The isoleucine that ends the chain of CcdB, a bacterial toxin that poisons DNA gyrase, is the landmark of this site. The starting design, a 94-residue minibinder, touches that tail, pairs its second strand with a target strand, and lays its first helix across the neighbouring surface.

Target sequence: MSQFTLYKNKDKSSAKTYPYFVNVQSDLLDNLNTRLVIPLTPIDLLDKKAPSHLCPTIHIDEGDFVMLTQQMTSVPVKILTDPVNELSTFRNEIIAAIDFLVTGI

Starting binder sequence: GLVERFEAELPRGLTLEKLQEVFAVMSEVLDDNDGKGGVYLSVFLEYDEERNVLNLVAELRVADPNDPDGLERFEEIARQTAEKMAEVERKLRQ

Every complex here is a model, and every binding outcome is a prediction rather than a measurement. Each mutant makes one substitution in the working design, the best binder so far.

## Ser27Phe

The Ser27Phe change seems to hurt predicted binding badly. Ser27, in the binder's first helix, rests against target Thr34. The mutant cannot be placed reliably on the target, which suggests that a rigid aromatic ring is a poor fit here.

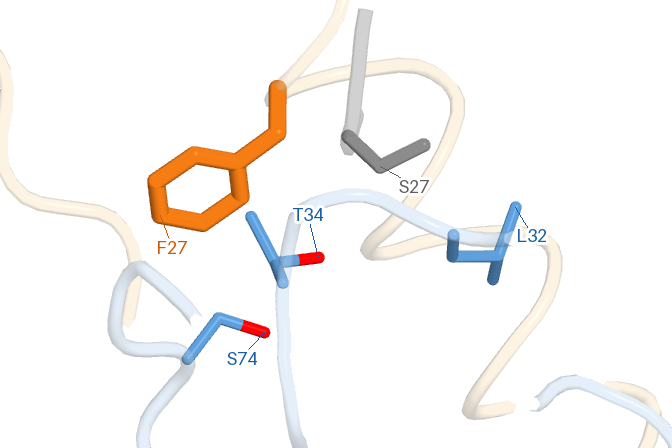
Ser27Phe beside target Leu32, Thr34 and Ser74, with the old side chain gray, the new one orange and target residues blue. These views use one predicted model apiece and draw its polar contacts as dashes; some don't hold up in repeat predictions, and the text doesn't count them.

## Gln20Arg

Binding-wise, the Gln20Arg mutant is predicted to be severely impaired. Gln20, on the same helix, hydrogen-bonds to the backbone of target Val24 and Ser26. Arginine yields no dependable complex, perhaps because its long, charged side chain suits this loop poorly.

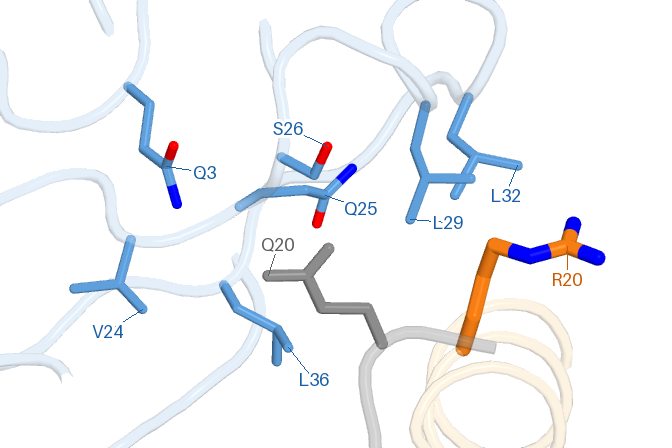
Gln20Arg near target Gln3, Val24, Gln25 and Ser26.

## Leu45Arg

In the presence of Leu45Arg, modelled binding appears greatly diminished. Leu45, in the binder's second strand, meets target Met72 through both backbone pairing and packing. The mutant's placement is uncertain; the cost of burying a charge beside methionine is a plausible cause.

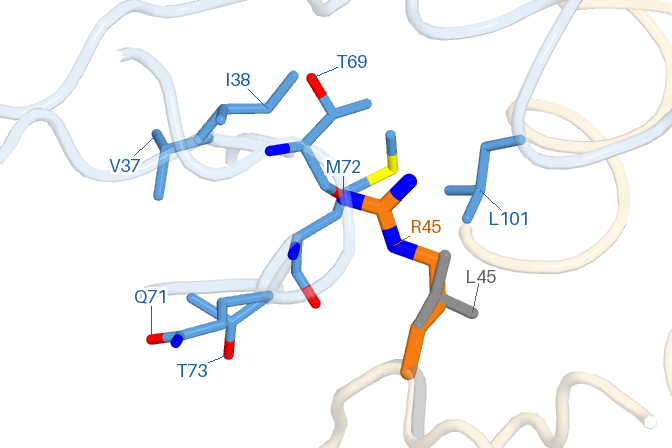
Leu45Arg laid onto the earlier design's pose, near target Ile38, Met72 and Leu101.

## Asn52Trp

Asn52Trp versus the working design: far weaker, by prediction. Asn52, in the binder's third strand, only grazes target Ile105, yet tryptophan leaves no convincing binding mode. So slight a contact does not explain the loss.

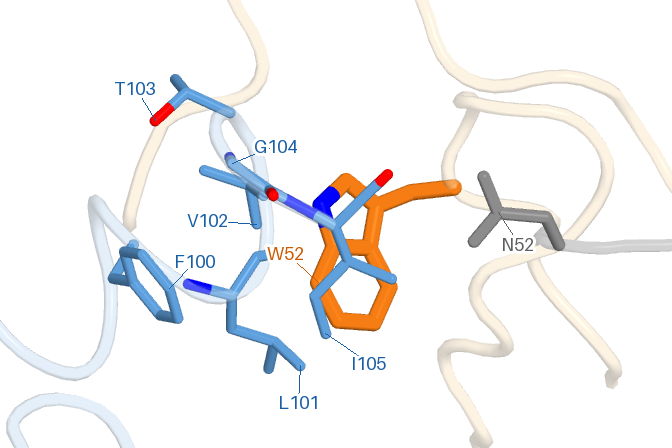
Asn52Trp laid onto the earlier design's pose, near target Phe100 through Ile105.

## Gln20Tyr

Gln20Tyr is a predicted gain for binding and is carried forward. Tyrosine keeps glutamine's hydrogen bonds to the target backbone and its packing against target Gln25 and Ser26. It adds a hydrogen bond to target Gln3 and reaches target Leu29 and Leu36. A hydroxyl-tipped ring probably suits this mix of polar and greasy groups. Elsewhere, binder Leu14 and Leu19 gain contact with target Val102, and binder Asp34 with target Lys78.

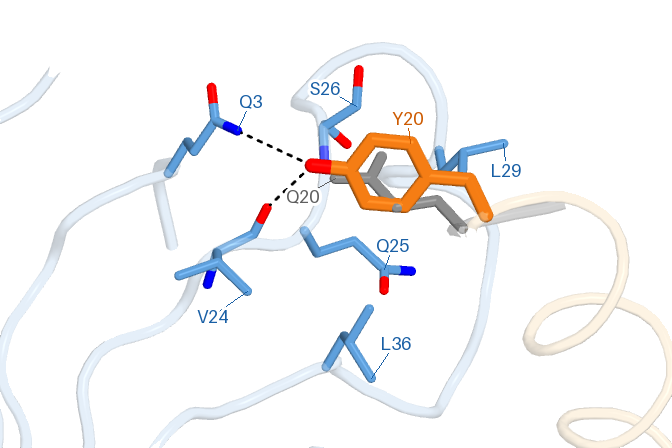
Gln20Tyr among target Gln3, Val24, Ser26, Leu29 and Leu36.

## Asp34Phe

The Asp34Phe substitution greatly boosts computed affinity and joins the working design. Asp34, in a binder loop, forms a salt bridge with target Lys78. Phenylalanine gives that up to lie against target Pro76 and Ile79. Covering these nonpolar side chains is probably worth more than a charge pair that competes with water.

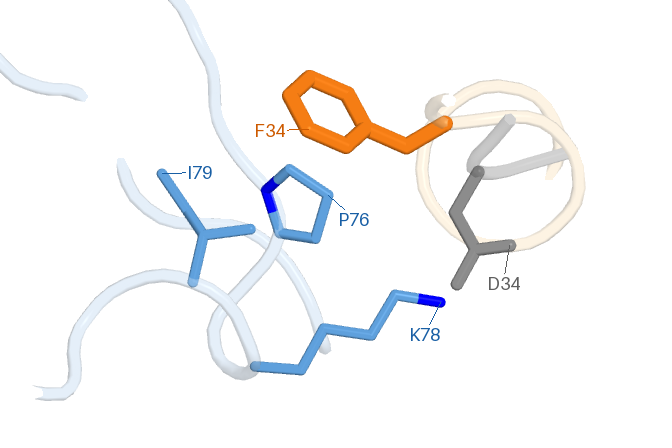
Asp34Phe beside target Pro76, Lys78 and Ile79.

## Leu16Phe

The Leu16Phe change seems to hurt in the model. Leu16, in the binder's first helix, brushes target Ile98, Asp99 and Val102. Phenylalanine presses against target Ile95, Ile98 and Asp99, but the backbone hydrogen bond between binder Gly13 and target Thr103 disappears. The ring may buy its packing by displacing the adjacent loop.

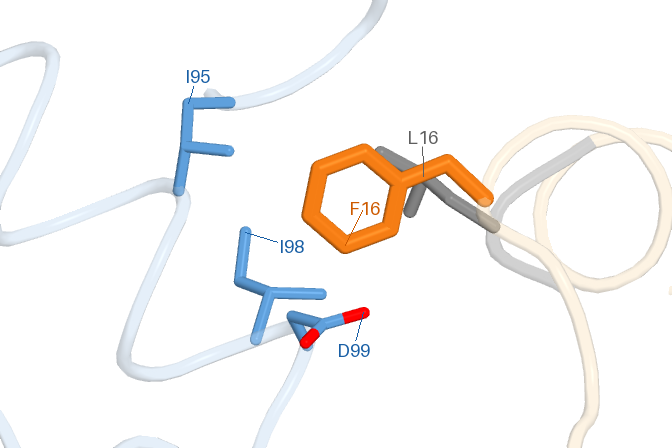
Leu16Phe beside target Ile95, Ile98 and Asp99.

## Leu14Ile

Binding-wise, the Leu14Ile mutant is predicted to be essentially unchanged, so leucine stays. In this binder loop, isoleucine packs against target Val102, while the backbone hydrogen bond to that valine passes from binder position 14 to Gly13. Gly13 lets go of target Thr103, and binder Leu19 of target Val102. The exchanges apparently balance.

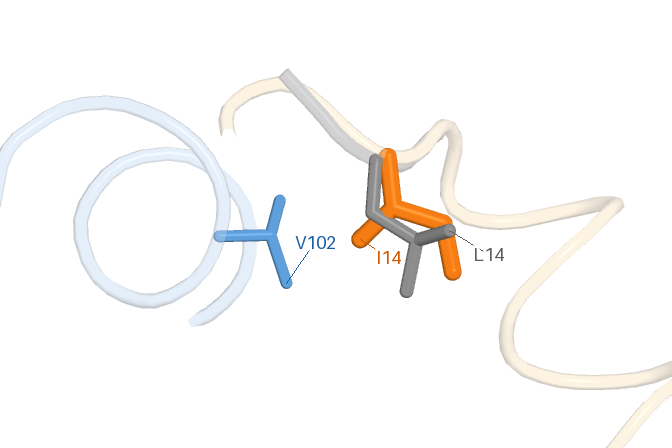
Leu14Ile beside target Val102.

## Phe23Trp

With Phe23Trp present, predicted binding appears sharply diminished. Phe23 extends from the binder's first helix onto target Leu36 and Ser74. Tryptophan gives no trustworthy complex, suggesting that the space accepts a phenyl ring but not the larger indole.

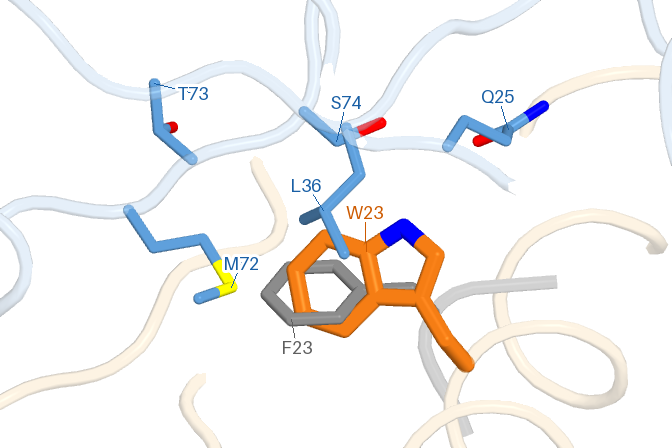
Phe23Trp near target Leu36, Met72 and Ser74.

## Asp31Glu

Asp31Glu versus the working design: weaker in the prediction. Binder Asp31 touches target Asn33 and holds target Lys78 through a salt bridge and a hydrogen bond from its own backbone. Glutamate retains only the Asn33 contact. Since the charge is the same, the extra length is the likely problem.

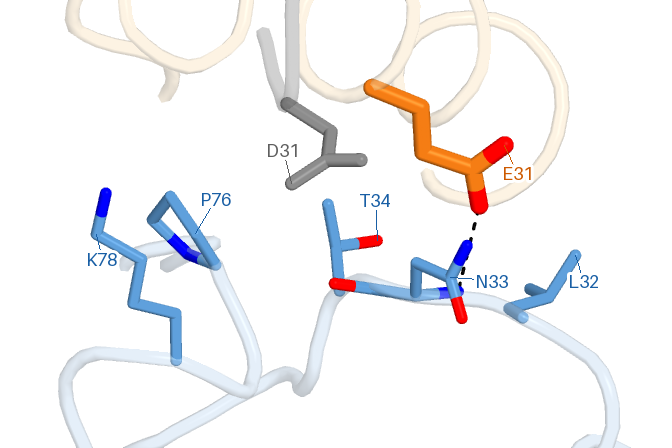
Asp31Glu near target Asn33, Pro76 and Lys78.

## Ser27Asp

Ser27Asp is a gain for modelled binding and is kept. Serine touches and hydrogen-bonds to target Thr34 alone. Aspartate preserves this, extends the packing to target Leu32 and Asn33, and hydrogen-bonds to the backbone of target Asn33 and Thr34. A compact carboxylate is a good acceptor for backbone NH groups, which may explain why it fits where phenylalanine does not.

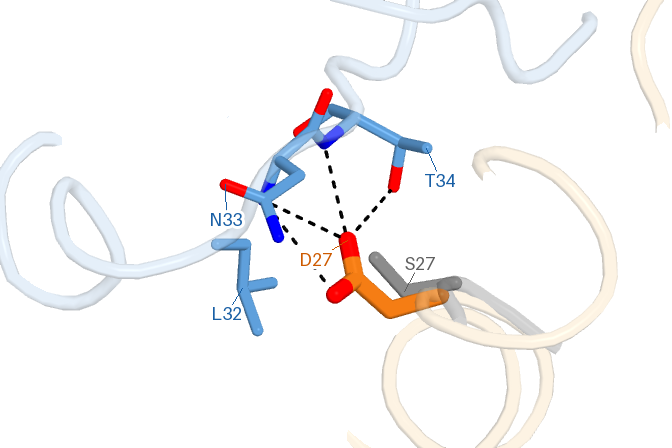
Ser27Asp beside target Leu32, Asn33 and Thr34.

## Gly37Pro

The Gly37Pro substitution leaves expected affinity about the same and is not adopted. Neither residue at this binder loop position holds a lasting target contact. Binder Phe34 gains target Lys78, while binder Ala24, Asp27 and Val43 give up some contact, with no evident net effect.

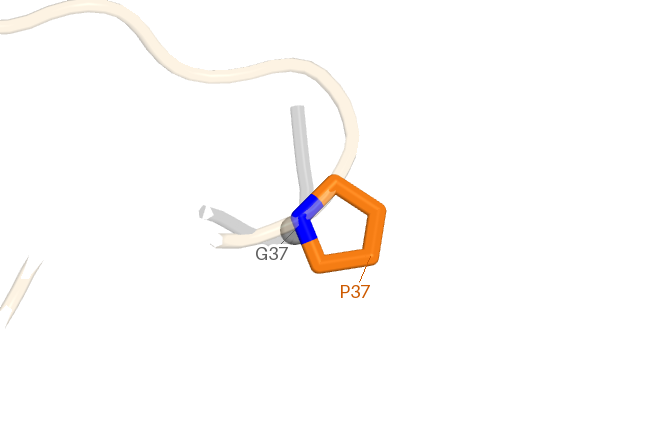
Gly37Pro, with no target residue close enough to draw.

## Leu16Phe alongside Asp27

The Leu16Phe change, now in a design carrying Asp27, again seems to hurt predicted binding. The ring turns leucine's glancing contacts with target Ile95 and Ile98 into packing. However, binder Gly13 switches its backbone bond from target Thr103 to Val102, and binder Leu14 and Leu19 stop packing against that valine. The repeat supports the idea that bulk here unsettles the hold on the target's tail.

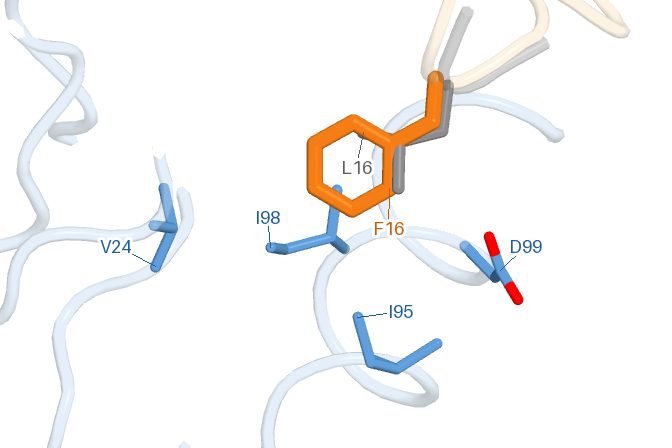
Leu16Phe near target Val24, Ile95, Ile98 and Asp99.

## Tyr20Gln

Binding-wise, the Tyr20Gln reversion is impaired in the model. Glutamine still reaches target Ser26 and Leu29, but loses tyrosine's hydrogen bonds to target Gln3 and Val24 and its packing against target Gln25 and Leu36. Tyrosine's broader reach appears to matter in this background too.

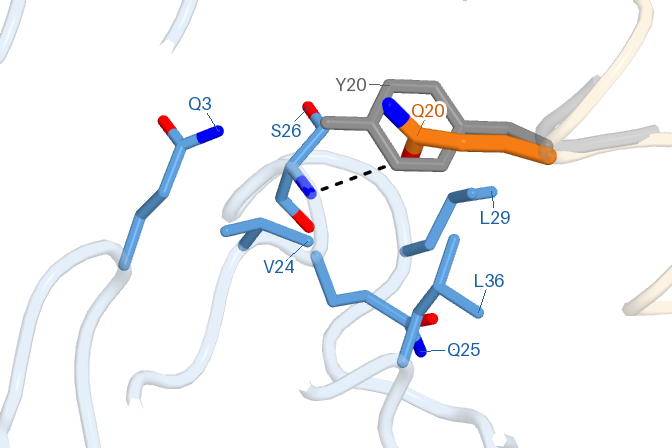
Tyr20Gln among target Gln3, Val24, Ser26, Leu29 and Leu36.

## Asp31Ile

In the presence of Asp31Ile, computed binding appears diminished. In the working design, Asp31 now touches only target Asn33. Isoleucine keeps that contact and adds target Pro76, but binder Asp27 no longer packs against target Asn33. As glutamate also loses, a short polar side chain may fit best, though the contacts do not settle why.

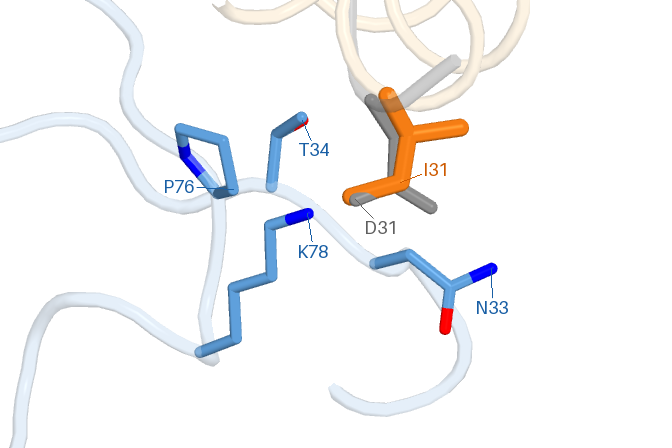
Asp31Ile near target Asn33, Thr34, Pro76 and Lys78.

## Asp27Gln

Asp27Gln versus the working design: predicted to be much weaker. Aspartate's hydrogen-bond network with target Asn33 and Thr34 gives way to a complex too uncertain to interpret. Glutamine is both longer and uncharged, and either difference could contribute.

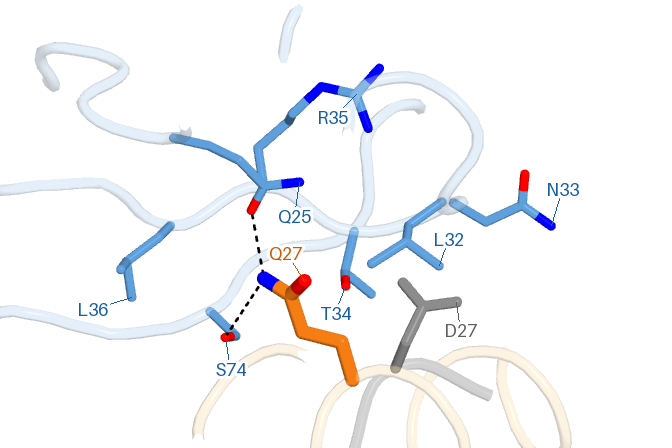
Asp27Gln near target Leu32, Asn33, Thr34 and Arg35.

## Phe34Leu

Phe34Leu is a large loss for predicted binding. Leucine stays on target Pro76 but touches target Lys78 in place of Ile79. Binder Val43 loses its hydrogen bond to target Thr73, while binder Asp31 gains one to target Asn33. Hydrophobicity alone seems insufficient; the patch probably needs the ring's breadth.

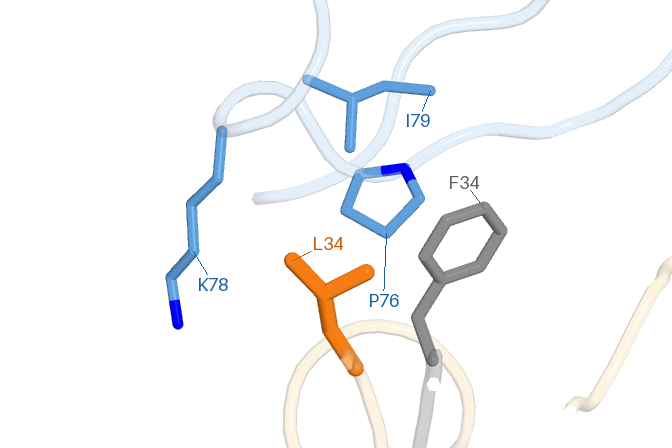
Phe34Leu beside target Pro76, Lys78 and Ile79.

## Asp27Glu

The Asp27Glu substitution compromises modelled affinity. Glutamate keeps the packing along target Leu32, Asn33 and Thr34 and the bond to the Asn33 backbone, but no longer hydrogen-bonds to Thr34. Binder Ala24 also leaves target Leu32. The loss is milder than with glutamine, suggesting that the charge helps and that aspartate's length positions it best.

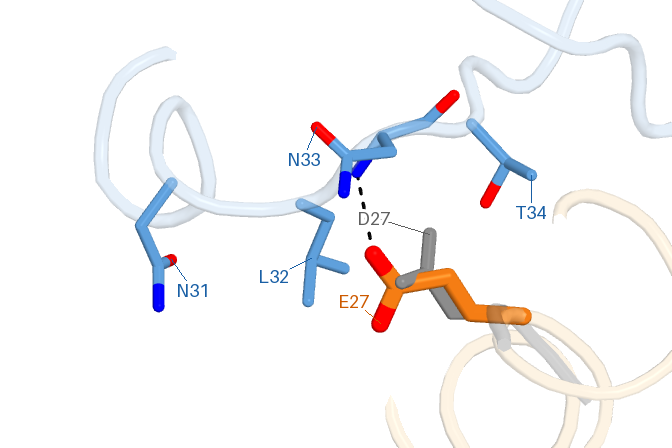
Asp27Glu near target Asn31, Leu32, Asn33 and Thr34.

## What CcdB wants from a binder

The best design combines Gln20Tyr, Ser27Asp and Asp34Phe. Its interface is modelled with confidence, and it is predicted to bind far better than the starting design.

Final binder sequence: GLVERFEAELPRGLTLEKLYEVFAVMDEVLDDNFGKGGVYLSVFLEYDEERNVLNLVAELRVADPNDPDGLERFEEIARQTAEKMAEVERKLRQ

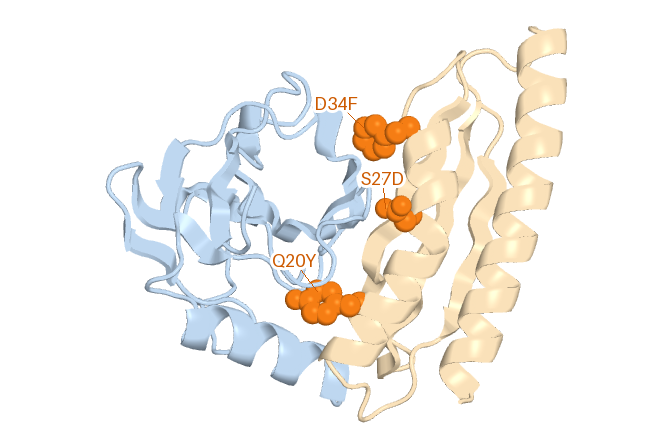
The final complex, with the target pale blue, the binder pale orange and side chains that differ from the start as orange spheres.

The predictions favor tyrosine at binder position 20, combining hydrogen bonds with packing against target Leu29 and Leu36. They favor a short carboxylate at binder position 27, facing the backbone of target Asn33 and Thr34, and an aromatic ring at binder position 34, covering target Pro76 and Ile79. These build on binder Phe23 against target Leu36 and Ser74, backbone pairing of binder Val43 and Leu45 with target Ser74 and Met72, and the hold of binder Gly13 and Leu14 on target Thr103 and Val102.

On the binder, the predictions disfavor arginine at 20 or 45, enlarging 16, 23 or 52 with aromatic bulk, anything tried at 27 that is larger than aspartate, glutamate or isoleucine at 31, and leucine at 34. Added packing at one position can come with lost contacts at another, so each substitution is best judged across the whole interface.